Tuning a minibinder against an archaeal single-stranded DNA-binding protein

A tryptophan on one of the target's strands offers a broad aromatic face, in a site that also includes arginine-rich loops. The target is a single-stranded DNA-binding protein from a Desulfurococcaceae archaeon, and the binder is a helical protein of 63 residues. Nothing was measured: all structures and effects on binding were computed.

Target sequence: MGLERSRESPGASAVNVLELRPGMENVTVRVKVLSVGKPRVIETKKGTRTISNAVVGDNTGRVEAVLWGERTTSLKEGDVVEISGAWVTEFRGKVQLNIGKSTSIMRLPEDTIQGEIPEKEPTAPPGLQRRFPPRRPGGRSRRGGSYE

Starting binder: GVEEEFQEFLSGLLEYLFQGLLSERGARNMFRDFIEEYRDEISDEERRRYRRQFERIIEEFFG

In silico complex, binder last:
């Protein structure tokens, strides 16, 4: 009896994809996996790491997801999933949903998401554009200035 | 606001990390500098939230 009510999620805090904004933590979304990119290896000073990208969507829009490490194999195109414990960042001006070690993925019935998935994407709020500055003697980056 | 500045900081940090140009120590130094620059403009709660987001990236990248 209570299980059916939990499936309707009357108290669930799932967020619509179009409402995602950088800085959100512990996000829950229910999405269809629209595409999955090939994993790529990135060299770091501590060794190598694997990252892949995916596009996921619901009935409000689509967003790029970043799959970290072991999660690079967690999703396939066509999957319908609930993703919990994700976090949202901005990269190269785009909103990204991050799926990492602490993120849970649960499969849902394929008919959980029905209809067209719009091509709209969430956007970062307007704000000051700041380049990642080179360091200066004296230890402080100039805000809003040019850097060489 | 400071939230937007922090997300742009993370974006720049990720750019360097993805290219292998930044050590964990270097990344932590840059985060510390960001927090010091904005210390008087952010609450303790905001500072903890920014640290959580930064630490997640570091853990995924270096952990």
């Amino acid at each position: 009896m209570g299980l059916e009510r939990s499936r309707e999620s009357p108290g669930a805090s799932a967020v619509n994809v179009l409402e995602l904004r950088p800085g959100m933590e512990n996000v829950t979304v229910r999405v269809k996996v629209l595409s999955v990119g090939k994993p790529r290896v990135i060299e770091t000073k501590k060794g190598t790491r694997t990252i892949s990208n995916a596009v996921v969507g619901d009935n409000t829009g689509r967003v790029e997801a970043v799959l970290w490490g072991e999660r690079t194999t967690s999703l396939k195109e066509g999957d319908v999933v609930e993703i919990s414990g994700a976090w949202v960042t901005e990269f190269r001006g785009k909103v990204q949903l991050n799926i990492g070690k602490s993120t849970s993925i649960m499969r849902l019935p394929e008919d959980t998401i029905q209809g067209e998935i719009p091509e709209k994407e969430p956007t970062a709020p307007p704000g000051l554009q700041r380049r990642f500055p080179p360091r200066r003697p004296g230890g402080r980056s100039r805000r809003g200035g040019s850097y060489e | 606001g400071v939230e937007e500045e922090f997300q742009e900081f993370l974006s720049g940090l990720l750019e360097y990390l993805f290219q292998g140009l930044l050590s964990e120590r270097g990344a932590r130094n840059m985060f510390r500098d960001f927090i010091e620059e904005y210390r008087d403009e952010i609450s303790d709660e905001e500072r903890r939230r920014y640290r959580r987001q930064f630490e997640r990236i570091i853990e995924e990248f270096f952990g």

Each variant was compared with the reference, meaning the best design up to that point, which was initially the starting binder.

The first variant combined G12M in helix 1 with F61V in helix 3. The starting binder had no reliable pose, so neither original residue had assignable contacts. Predicted affinity stayed level, and the reference was unchanged. V61 lay against target W68 and made a backbone hydrogen bond to target R49, while M12 found no lasting partner.

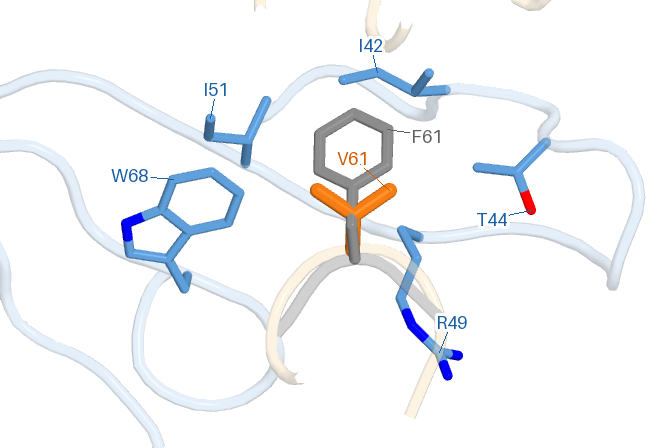
F61V near target I42, R49, I51 and W68, with the old side chain gray, the new one orange and target residues blue. The close-ups each come from a single predicted structure, whose polar contacts are dashed; a bond that most other predictions lack is treated as absent in the text.

F9Y added a hydroxyl to a helix 1 ring whose contacts were likewise unknown. It made no real difference to modelled complex formation and was dropped. The pose remained uncertain, leaving nothing to interpret.

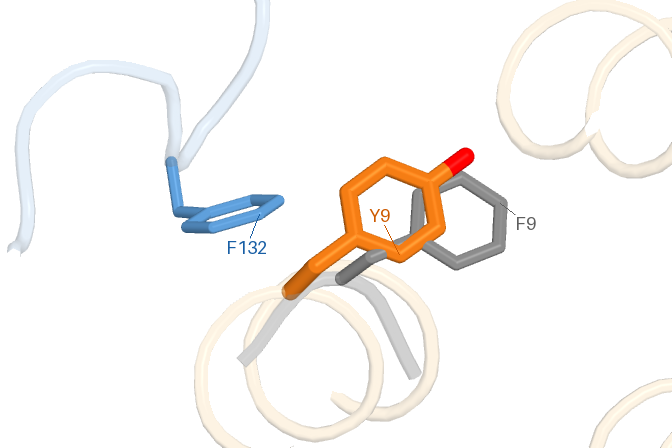
F9Y with target F132.

N29R in helix 2 came with E60N in helix 3, again with no dependable earlier contacts. The predicted hold was firmer, and this became the reference. N60 rested on target W68 and W87 and hydrogen-bonded to the backbone of target K101; R29 had no regular contact. A neutral amide may suit these rings better than a carboxylate, though neither replacement was tested alone.

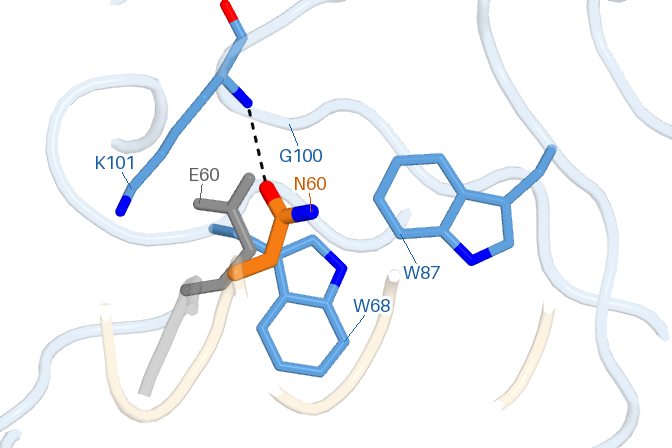
E60N among target W68, W87, G100 and K101.

E15K reversed the charge of a helix 1 residue that lay against target F91 and formed a salt bridge with target R92. Predicted affinity fell sharply, and the variant was discarded. No reliable pose remained, probably because lysine both removed the bridge and set a positive charge beside the arginine.

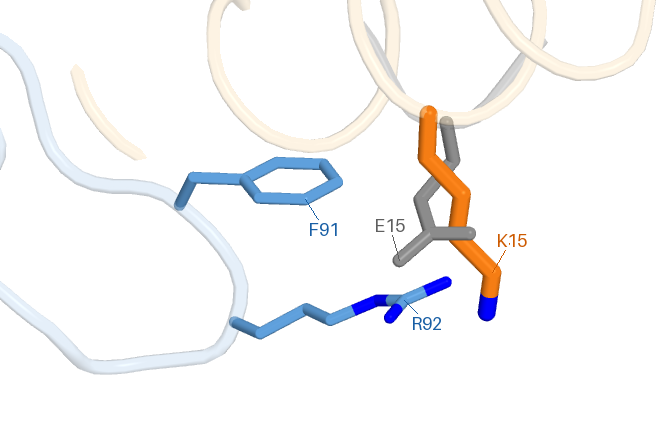
E15K laid onto the earlier design's pose, beside target F91 and R92.

L17R replaced a helix 1 leucine that only grazed target I42. The computed result was a large loss in complex formation, so leucine stayed. The binder no longer settled into a clear position, suggesting that a charge is poorly tolerated by this hydrophobic patch.

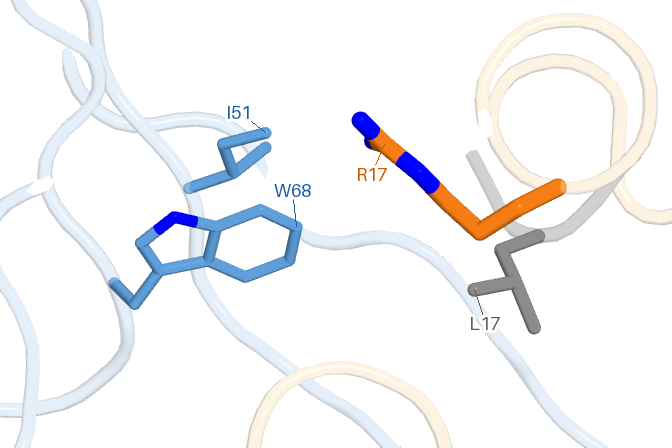
L17R near target I51 and W68.

E3D shortened an acidic side chain early in helix 1 that brushed target P22 and G23. The modelled hold was much firmer, and the variant became the reference. D3 kept no steady contact, although binder E8 now leaned on target L128. The contacts do not explain so large a gain.

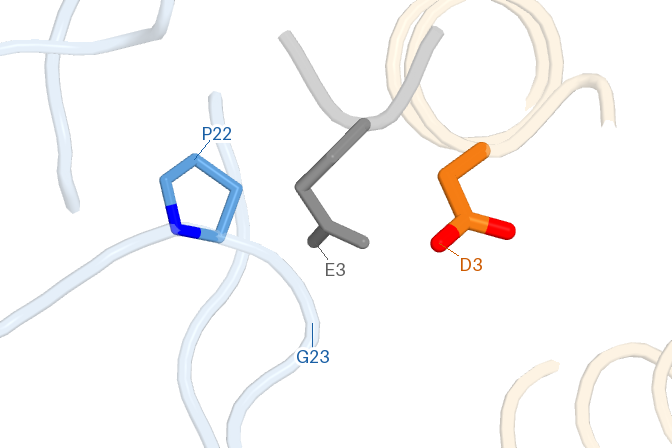
E3D near target P22 and G23.

R49S trimmed the binder's own R49, in helix 3, which had only a glancing contact with target E25. Predicted affinity dropped steeply, and arginine was retained. S49 grazed the same glutamate, so contacts offer little explanation. Lost electrostatic attraction or a less stable helix might be responsible.

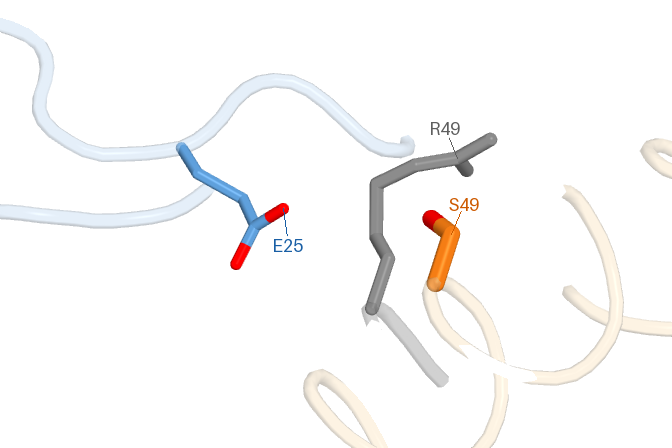
Binder R49S with target E25.

L21K put a charge on a binder loop residue that had no consistent target contact. Modelled complex formation improved, giving a new reference. K21 just reached target Y147 and E148, while binder E59 gained a salt bridge with target K101 and E8 left target L128. Lysine may suit the acidic end of the target chain, but that contact was faint.

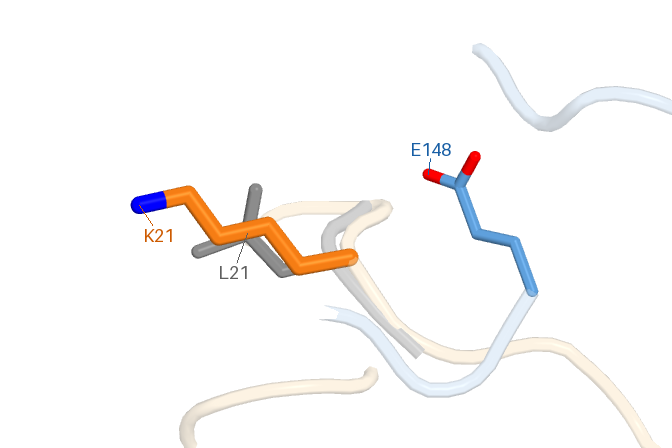
L21K with target E148.

E15T changed the glutamate that lay against target F91 and R92 and paired with the arginine's charge. The predicted hold was looser, and the reference stood. T15 only brushed F91, and the salt bridge was gone. Together with E15K, this suggested that removing the negative charge was costly and reversing it more so.

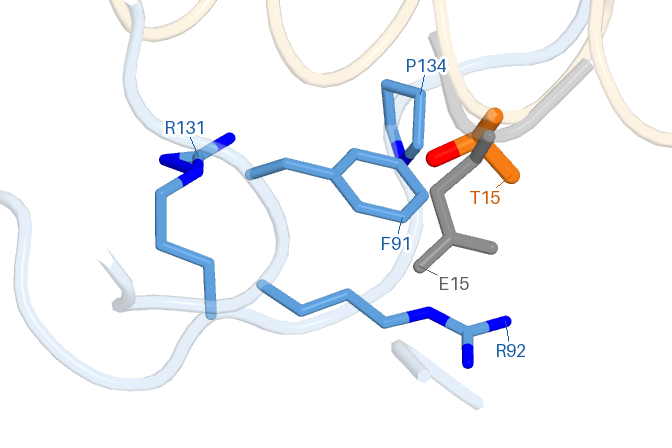
E15T near target F91, R92, R131 and P134.

L17M exchanged the leucine at the edge of target I42 for a more flexible hydrophobic residue. Predicted affinity was about level, so it was not adopted. M17 settled against target W68 and binder E8 regained target L128, but the bridge from binder E59 to target K101 disappeared. These changes may have cancelled; unlike arginine, an uncharged chain was tolerated here.

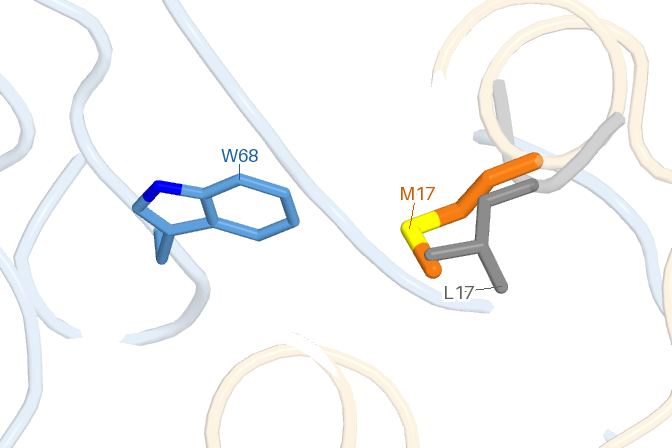
L17M with target W68.

L22F and E37Q came together. Binder loop residue L22 had rested on target Y147, while E37 in helix 2 had no regular partner. The pair caused a large loss in computed complex formation and was rejected. F22 still met Y147, Q37 skimmed target P134, and binder E59 lost its bridge to target K101. That loss also occurred harmlessly with L17M, so the cause remained unclear.

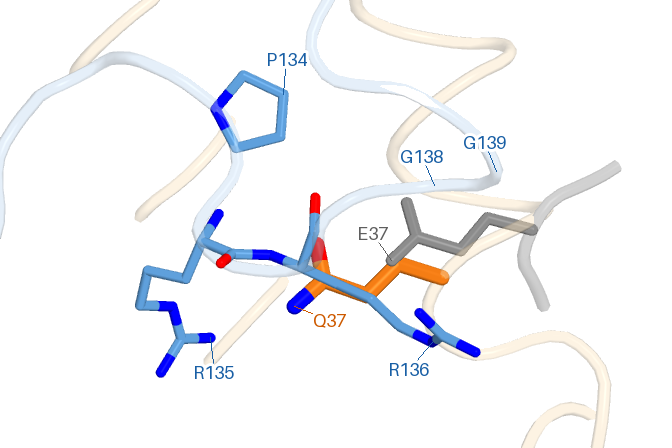
E37Q near target P134, R135 and R136.

G12D was paired with F61W. Binder G12 had no lasting contact, whereas F61 lay against target I42, T44, R49 and W68 and made a backbone hydrogen bond to that arginine. The predicted hold was firmer, and both replacements entered the reference. W61 kept the hydrogen bond and exchanged T44 for I51, while D12 had no steady partner. The larger ring plausibly covered the hydrophobic patch better, though aspartate could have helped near such a basic target.

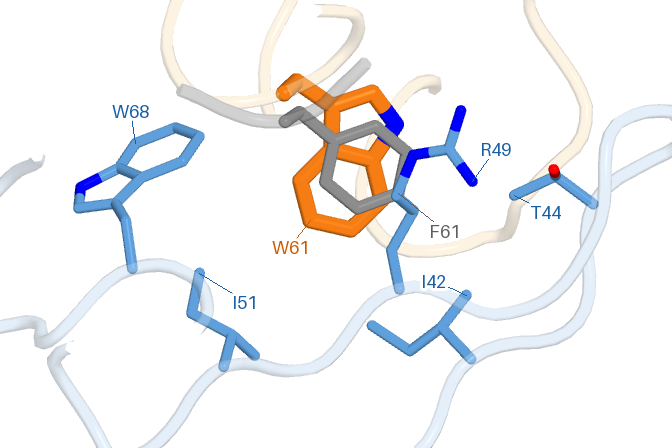
F61W among target I42, T44, R49, I51 and W68.

Y16L was combined with E37K. Y16 in helix 1 had lain along target R135 and P137, hydrogen-bonding to the R135 backbone, while E37 had no consistent contact. Predicted affinity hardly moved, and neither replacement was kept. The pose shifted, and neither new residue engaged the target steadily. The tyrosine's contacts seemed dispensable, unless lysine or the shift compensated.

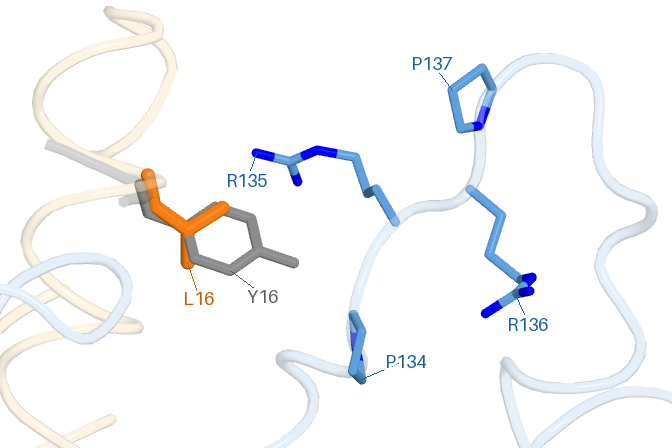
Y16L beside target P134, R135, R136 and P137.

Q7N shortened a helix 1 glutamine that rested on target P22. Modelled complex formation suffered, so the reference stood. N7 hydrogen-bonded to target E90, but the binder shifted: its F18 left target F91, and its Q53 lost target G23 and E25. The new bond apparently did not repay those losses.

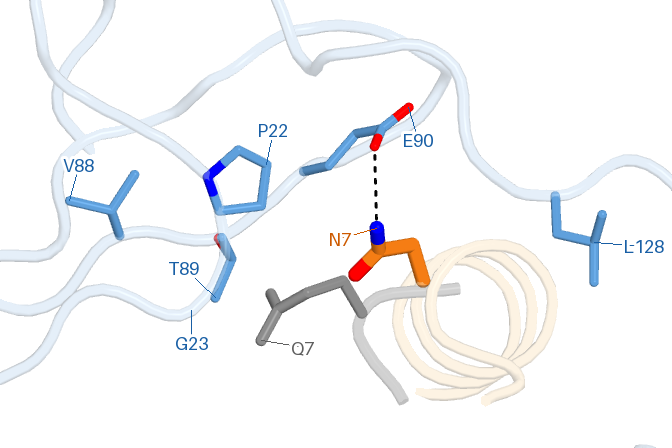
Q7N near target P22, G23, E90 and L128.

Q7N was then combined with Q53L. In the reference, Q7 met target P22, and Q53 in helix 3 lay against target E25 and hydrogen-bonded to the target G23 backbone. The predicted hold was neither firmer nor looser, and the pair was set aside. In a shifted pose, N7 grazed target P22, G23 and E90, while L53 contacted target G23, E25 and W87. Binder S11 and L17 gained target F91 and W68, respectively, and binder R56 traded its salt bridge with target E25 for a hydrogen bond to the target G85 backbone. Since Q7N alone did worse, leucine appeared to compensate, perhaps through hydrophobic contact with W87.

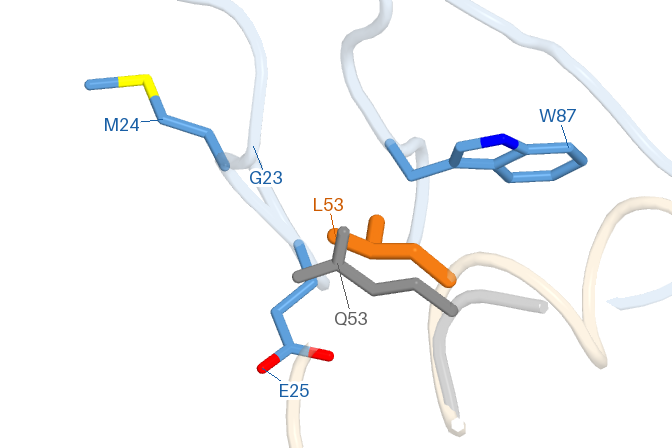
Q53L among target G23, M24, E25 and W87.

M30L came with Q53W. M30 in helix 2 had no regular target contact, and Q53 engaged target G23 and E25 as before. Predicted affinity fell heavily, and the variant was discarded. No dependable pose emerged. Tryptophan may have been too bulky where leucine fitted, but M30L could also have disturbed the binder's fold.

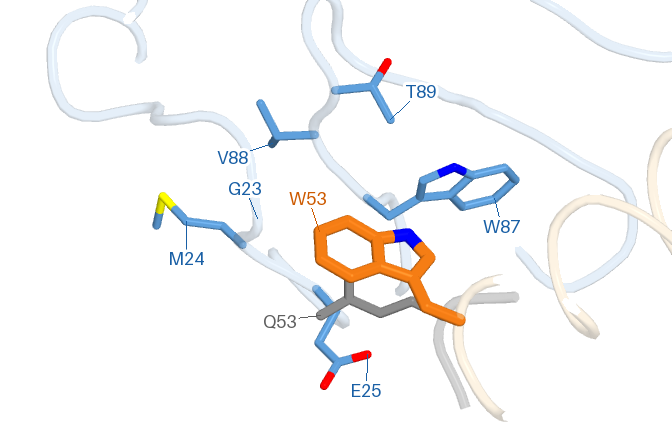
Q53W near target G23, E25, W87 and T89.

The best design overall was the reference established by G12D and F61W, which also carried E3D, L21K, N29R and E60N. It ranked far above the start in predicted binding, and its interface was modelled with confidence.

Final binder: GVDEEFQEFLSDLLEYLFQGKLSERGARRMFRDFIEEYRDEISDEERRRYRRQFERIIENWFG

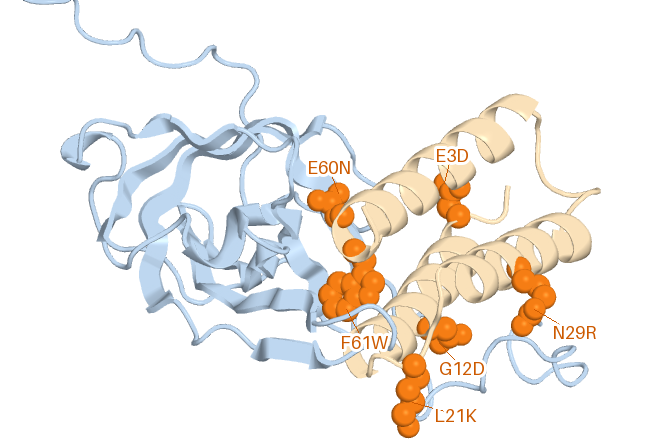
The final complex, with the target pale blue, the binder pale orange and side chains that differ from the start as orange spheres.

The predictions favored hydrophobic cover around target W68. Binder L14 and F18 met that ring and target F91, while W61 spanned target I42, R49, I51 and W68. A neutral amide at binder position 60 lay against both target tryptophans and joined binder E59 and G63 in hydrogen bonding to target K101.

Around this core, the favored design matched charges: binder E8, E15, D33 and E59 paired with target R130, R92, R140 and K101, respectively, and binder R52 and R56 with target E25. Of these, only E15 was tested directly, and both replacements weakened predicted binding. The models also preferred aspartate at binder position 3, glutamine at 7, lysine at 21 and arginine at 49, so sparse contact did not make a position free to change.

On these predictions, binder position 17 should stay hydrophobic, and position 53 suits a medium-sized residue such as glutamine or leucine. The changes to avoid are loss of the acid at 15, arginine at 17, serine at 49, Q7N alone, and the pairs L22F with E37Q and M30L with Q53W.